Target, putative excisionase (DNA-binding transcriptional regulator): MTTQQTDKPEVFLTPDELVKRWGGTVVVGTLANWRNKGKGPKYTKIGGKVRYRESDIIDYENTKNGG

Starting antibody Fv, numbered sequentially along each chain: VH: EVQLVQSGAEVKKPGSSVKVSCKASGGTFSKFYISWVRQAPGQGLEWMGGINQLFDVINYAQKFQGRVTITADESTSTAYMELSSLRSEDTAVYYCARHPIGGSPDGGASWGQGTLVTVSS VL: NFMLTQPHSVSESPGKTVTISCTRSSGGDIVPFMYWYQQRPGSAPTTVIYRDDQLPSGVPDRFSGSIDSSSNSASLTISGLKTEDEADYYCQSGSMNEPGHVFGGGTKLTVL

Backbone model:
């Protein structure tokens, strides 16, 4: 078996941390509205709390940036 | 490096409008948040509003709500700020500033050179 | 709404360290995102810190930023002061819940 695979730890952001990533240009209420409408980055729940996987945020940013 | 070049100085009469342009070069315009900031003579910086081109979000400072309009033209990589019903108190240097959105490794912001708008009768 | 309060001026000698504070007014928590700008006389501002503590490309690492939630404040620290650091410095923050941004009143740094 091989153990040479190196993976970066998965980074998860709270809604507040995502607002910070985007410089406060999108506020937490907007993120919540997007989740309710099936818009915005993919999200998950960890311990019942909303979390955004950084790779899903980057995918979302790249899709919008490309279009 | 993205450079921001603003339109030239203007002299305006009270009650008129001014539209300041901010042209970006050396990168894509749609990745950015463009904010408009002014500085009256001898004073500090004052945020007026901004446009998040990536998500089509426009925010205005409450002080300027109803008098300021911020737009962008992706085909020319140019953002605009129009301030109407000018008063002498609107005499200031007007700056645009670009902030990258997301995990950009540069992370830095660029500022335009400023546009002096003088409002006098 | 809230205000950000900075000292009007600070001074320190070349080679030393200075800290410029930015305190959010009573009735609110410090917003976890803080930006810092440098403005030399006659020039446009430049960004020296983004998202609390990050340095843009080209900004020397003797500039650093921090947040202190217990005092509802942020700090810009400049070590190894140089005469070229003499400028006005502005903090900027916002809110998690309402769109809009606020600048501090600015701090004039004199390098003696």
């Amino acid at each position: 078996m091989t153990t040479q695979q190196t993976d970066k730890p998965e980074v998860f952001l709270t809604p507040d941390e995502l607002v910070k990533r985007w410089g406060g240009t999108v506020v937490v209420g907007t993120l919540a509205n997007w989740r309710n409408k099936g818009k915005g980055p993919k999200y998950t729940k960890i311990g019942g709390k909303v979390r955004y996987r950084e790779s899903d945020i980057i995918d979302y940013e790249n899709t919008k940036n490309g279009g | 490096e993205v450079q921001l070049v603003q339109s030239g100085a203007e002299v305006k009469k009270p009650g008129s409008s001014v539209k300041v342009s901010c042209k970006a070069s050396g990168g894509t315009f749609s990745k950015f948040y463009i904010s408009w900031v002014r500085q009256a003579p001898g004073q500090g910086l004052e945020w007026m509003g901004g446009i998040n081109q990536l998500f089509d979000v426009i925010n205005y400072a409450q002080k300027f709500q109803g008098r300021v309009t911020i737009t962008a033209d992706e085909s020319t990589s140019t953002a605009y700020m129009e301030l109407s019903s000018l008063r002498s108190e609107d005499t200031a240097v007007y700056y645009c500033a670009r902030h990258p959105i997301g995990g950009s490794p540069d992370g830095g912001a660029s500022w335009g050179q400023g546009t002096l708008v003088t409002v006098s009768s | 709404n809230f205000m950000l309060t900075q000292p009007h001026s600070v001074s320190e000698s070349p080679g030393k360290t200075v800290t410029i504070s930015c305190t959010r007014s009573s009735g609110g928590d410090i917003v976890p995102f803080m930006y810092w700008y440098q403005q030399r006389p006659g020039s446009a501002p430049t960004t020296v810190i983004y998202r609390d503590d990050q340095l843009p490309s080209g900004v020397p690492d003797r500039f650093s930023g921090s947040i202190d939630s217990s005092s509802n404040s942020a700090s810009l620290t400049i070590s190894g002061l140089k005469t070229e650091d003499e400028a006005d410095y502005y903090c900027q923050s916002g809110s998690m819940n309402e769109p809009g941004h606020v600048f501090g009143g600015g701090t004039k740094l004199t390098v003696l």

Every structure and outcome here is a computed prediction, and none comes from a binding experiment.

How does the starting design respond to heavy F55Y in CDR-H2 with light F33T in CDR-L1?

Result: Predicted binding is far weaker, so the starting design remains the current lead. Heavy F55 nestles against target W22, V26, W34, Y60 and K64, whereas tyrosine loses W22 and V26. Light F33 rests on target K20 and G24, but threonine only grazes K20. Hydrogen bonds to the backbone of target T25 and G23 also disappear. A hydroxyl may suit the hydrophobic patch poorly, and threonine may be too small, but their effects cannot be separated.

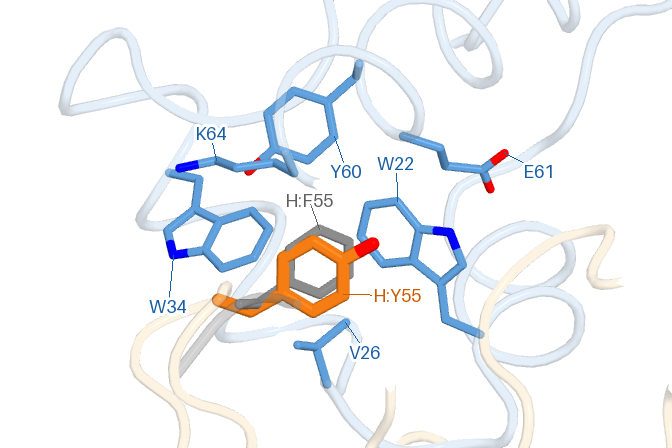
Heavy F55Y is shown with the old side chain gray, the new one orange, and target W22, V26, W34, Y60, E61 and K64 blue. Here and below, any dashes link polar atoms that lie close in one sampled model; the discussion ignores those that don't recur across predictions.

What follows from heavy K31L/G103P, in CDR-H1 and CDR-H3?

Result: This variant ranks worse and is dropped. Leucine lies against target N65 as lysine does, and proline settles onto target R21, which glycine only brushes. The contacts do not explain the decline, though lost charge or a stiffer loop might.

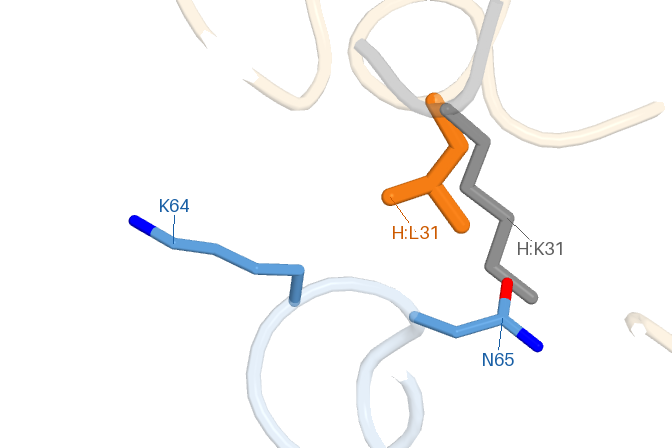
Heavy K31L appears beside target K64 and N65, with the old binder overlaid on the new pose.

Does light F33L/Y35F, in CDR-L1, alter the ranking?

Result: The ranking is about the same, and the current lead stays. Light L33 adds target V19 and G23 to the K20 and G24 contacts, while either ring at light 35 just skims target G23. Heavy G102 gains a backbone hydrogen bond with target R21, and light H101 loses its bond to target G23, so gains and losses may cancel.

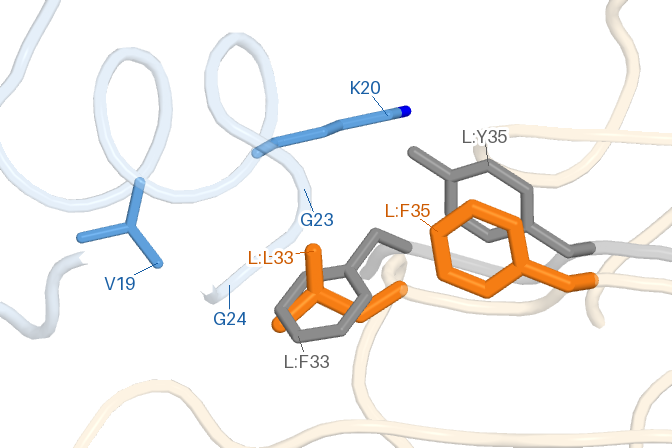
Light F33L/Y35F is drawn with target V19, K20, G23 and G24.

What is the effect of heavy G103R in CDR-H3 with light I30V in CDR-L1?

Result: The predicted effect is neutral, and neither mutation is kept. Arginine could pair with an acidic residue, yet it makes only glancing contact with target E61, R21 and I58. Light 30 has no lasting target contact as either residue.

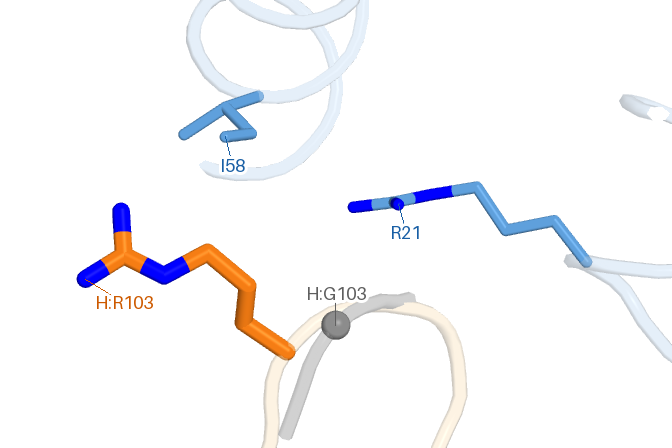
Heavy G103R is shown near target R21 and I58.

How does heavy S30L/I101T, in CDR-H1 and CDR-H3, compare with the current lead?

Result: It is roughly level by the score and is not adopted. Heavy 30 loses a faint contact with target N65. At heavy 101, threonine gives up isoleucine's packing against target W22 and only grazes R21, suggesting that this packing is dispensable.

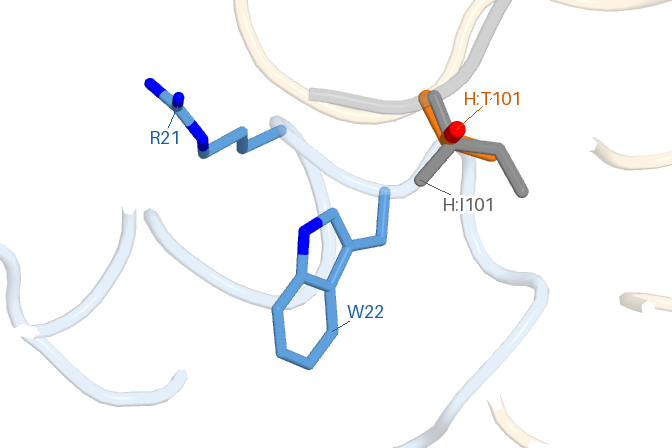
Heavy I101T appears with target R21 and W22.

What happens with light I30V/M96L, in CDR-L1 and CDR-L3?

Result: Predicted binding is stronger, and this variant becomes the current lead. Like methionine, light L96 sits against target D16 and V19 and shares a backbone hydrogen bond with V28. Light V30 still makes no steady contact, while the backbone of heavy K31 gains a hydrogen bond to target N65. The less flexible leucine may fill the same site more readily, although no variant tests either mutation alone.

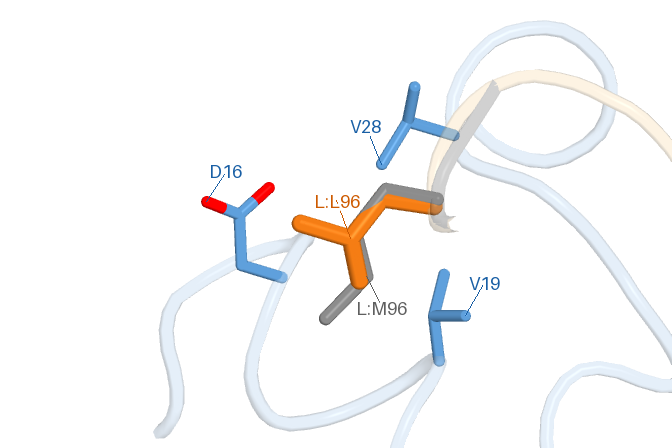
Light M96L is drawn with target D16, V19 and V28.

Where does heavy S30R/H99M, in CDR-H1 and CDR-H3, rank when added to that design?

Result: It ranks better and takes over as the current lead. Heavy M99 reaches target G23, where histidine has no steady contact, and a flexible nonpolar chain plausibly suits the backbone that glycine leaves exposed. Heavy R30 trades serine's faint contact with target N65 for a place near K64, a pairing of like charges that does not explain the gain. Heavy K31 now hydrogen-bonds to target N62 instead of N65, and light R51 gains packing against target K20, while some CDR-H2 contacts with target K64 and N65 lapse. Neither mutation can be credited alone.

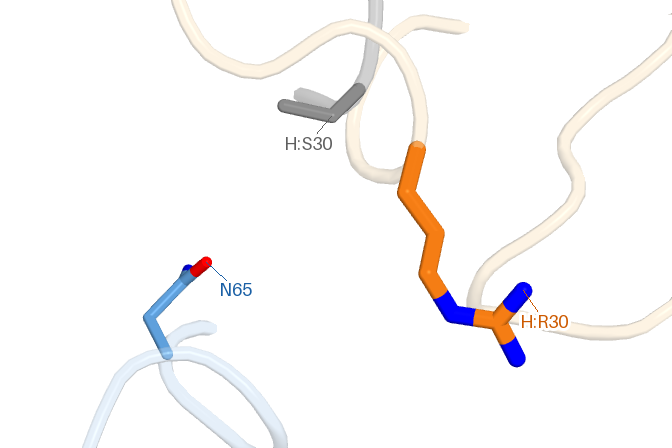
Heavy S30R is shown beside target N65.

What does heavy K31L do alongside light F33Y?

Result: The predicted effect is negative, so both are discarded. Leucine keeps the contact with target N65 but cannot make lysine's hydrogen bond to N62. Light Y33 retains target K20 and G24 but loses G23, which phenylalanine covers in the current lead. Both variants containing heavy K31L rank worse, which hints at a preference for lysine without isolating it.

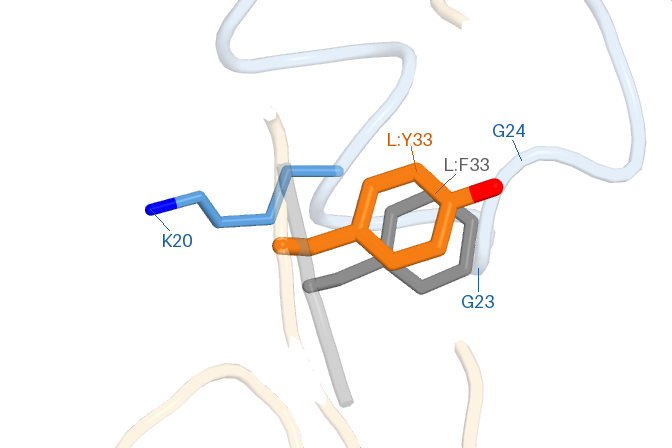
Light F33Y appears with target K20, G23 and G24.

How does heavy G103Y in CDR-H3 fare with light H101Q in CDR-L3?

Result: Predicted binding is essentially unchanged, and the current lead stands. Glutamine reproduces histidine's hydrogen bond to the backbone of target G23, so it seems an adequate substitute. Heavy 103 goes from brushing target R21 and E61 to bonding with E61 through its own backbone, with no evident net benefit.

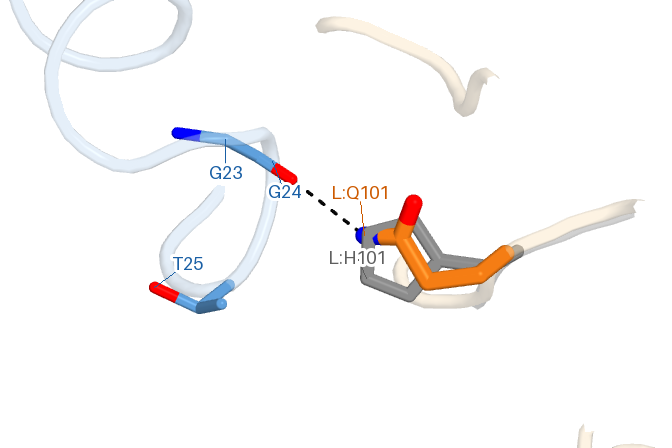
Light H101Q is drawn with target G23, G24 and T25.

What comes of light F33Y/G94Y, in CDR-L1 and CDR-L3?

Result: The variant is inferior by the score and is set aside. Unlike glycine, light Y94 engages the target, hydrogen-bonding to the K20 backbone and covering K20, G23 and G24. However, light Y33 keeps only target K20, heavy M99 leaves target G23, and heavy K31 loses its bond to target N62. Despite some gains elsewhere, the added ring may displace neighbors that already serve this loop.

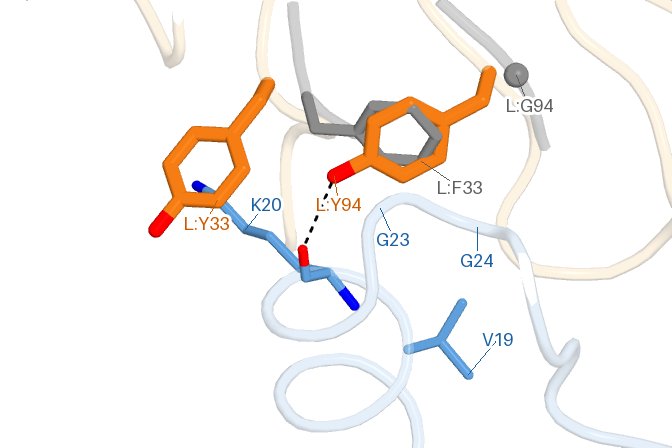
Light F33Y/G94Y is shown with target V19, K20, G23 and G24.

How does the prediction respond to heavy G102L in CDR-H3 with light H101R in CDR-L3?

Result: Predicted binding weakens, and neither mutation is carried forward. Arginine preserves the hydrogen bond to target G23. Leucine loses glycine's backbone hydrogen bond with target R21 and merely skims E61. The heavy K31 bond to target N62 and the heavy M99 contact with target G23 also go, and new packing on target K64, N65 and V28 apparently does not compensate.

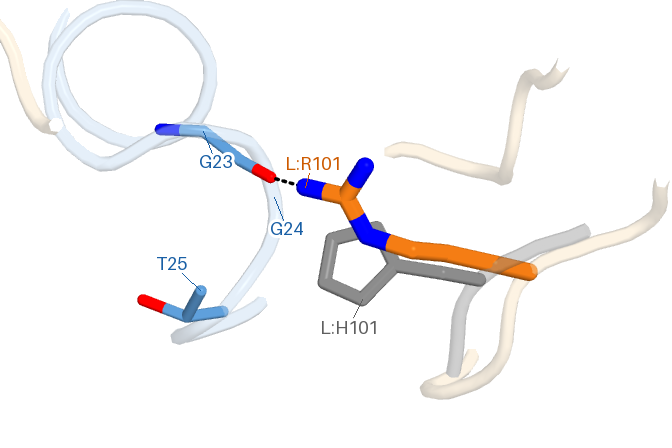
Light H101R appears beside target G23, G24 and T25.

What about heavy G102Q in CDR-H3 with light D52I in CDR-L2?

Result: The predicted effect is strongly negative, leaving the current lead in place. Heavy Q102 keeps the backbone bond with target R21 and adds packing there. Light I52 loses aspartate's salt bridge to target K20 and finds no steady partner, while neighboring light R51 loses its packing on target K20 and its bond to R21. Removing the charge is the likelier cause, though it is not tested alone.

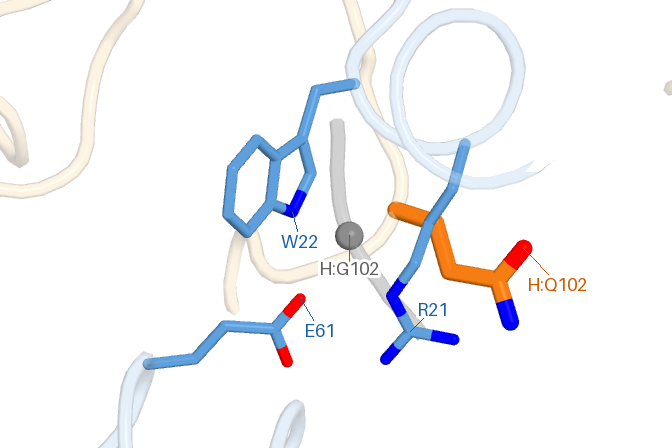
Heavy G102Q is drawn with target R21, W22 and E61.

Does light N97E/P99S, in CDR-L3, shift predicted binding?

Result: There is no clear shift, and the variant is not kept. Light 97 stays at the fringe of target V27 and V28 with or without a charge. Serine loosens proline's contact with target V27, and heavy L54 slips off target K64, which suggests some tolerance at these spots.

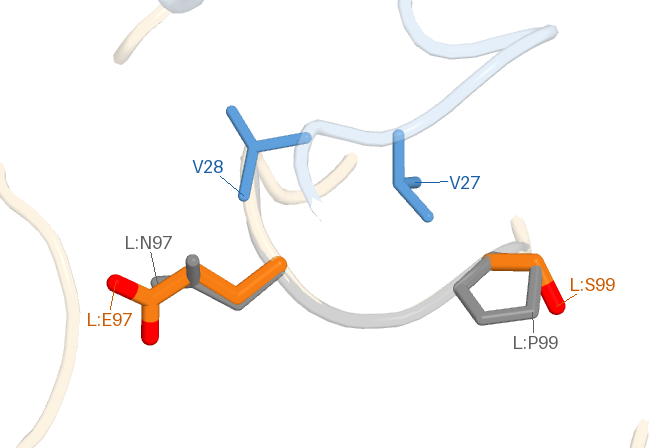
Light N97E/P99S is shown with target V27 and V28.

Where does heavy V57H in CDR-H2 with light P32Y in CDR-L1 place?

Result: It ranks worse than the current lead and is dropped. Both larger side chains make closer contact than their predecessors, heavy H57 with target V26 and light Y32 with target D16 and K20. Yet heavy L54, heavy M99 and light R51 lose their packing on target K64, G23 and K20, respectively. The extra bulk may nudge the antibody out of its established fit.

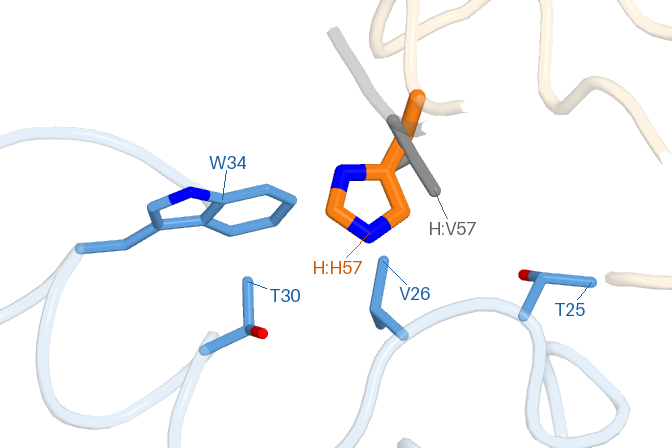
Heavy V57H appears with target T25, V26, T30 and W34.

What is the outcome of heavy Y33R in CDR-H1 with light S95D in CDR-L3?

Result: By the score it is far inferior, and the current lead is retained. Heavy Y33 lies against target T25, whereas arginine only brushes W22, G23 and T25. Light 95, loosely near target V19, G24 and V27 as serine, remains near only V27. Hydrogen bonds to target N62 and R21 vanish, as does the heavy M99 contact with target G23. Either new charge may be costly beside this uncharged stretch.

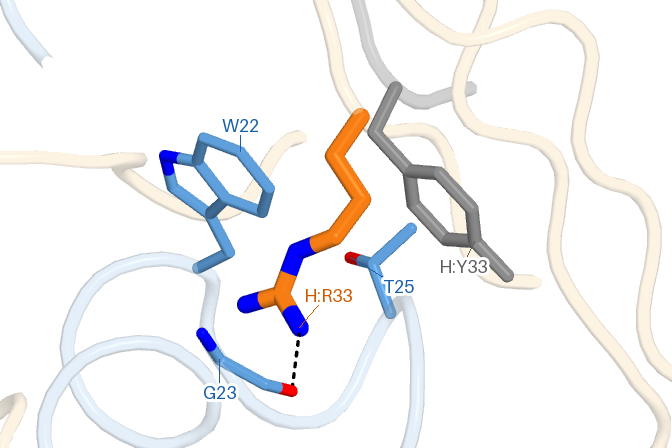
Heavy Y33R is drawn with target W22, G23 and T25.

The best design overall combines heavy S30R/H99M with light I30V/M96L. It ranks far better than the start, and its interface is predicted with moderate confidence.

Final design: VH: EVQLVQSGAEVKKPGSSVKVSCKASGGTFRKFYISWVRQAPGQGLEWMGGINQLFDVINYAQKFQGRVTITADESTSTAYMELSSLRSEDTAVYYCARMPIGGSPDGGASWGQGTLVTVSS VL: NFMLTQPHSVSESPGKTVTISCTRSSGGDVVPFMYWYQQRPGSAPTTVIYRDDQLPSGVPDRFSGSIDSSSNSASLTISGLKTEDEADYYCQSGSLNEPGHVFGGGTKLTVL

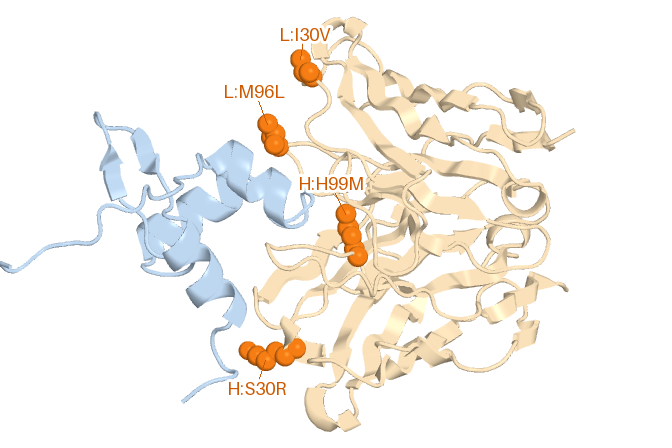
The final complex shows the target in pale blue and the binder in pale orange, with side chains that differ from the start as orange spheres.

The predictions favor a binder that fits closely around target K20 to V28, although paired mutations make each positional preference an inference. Target K20 appears to want an acidic partner at light 52, supported by light R51. The aromatic patch of target W22, W34 and Y60 favors phenylalanine at heavy 55. The loop at target G23 to T25 suits uncharged cover from heavy Y33, heavy M99 and phenylalanine or leucine at light 33, plus a hydrogen-bonding side chain such as histidine or glutamine at light 101. The favored design also places light L96 against target D16 and V19, and keeps hydrogen bonds from heavy K31 to target N62 and from the heavy 102 backbone to target R21.

Heavy 101, light 97 and light 99 seem more forgiving. The predictions argue against breaking the salt bridge, placing unpaired charges at heavy 33 or light 95, putting hydroxyl groups at heavy 55 or light 33, and adding bulk that wins new contacts at the expense of existing ones.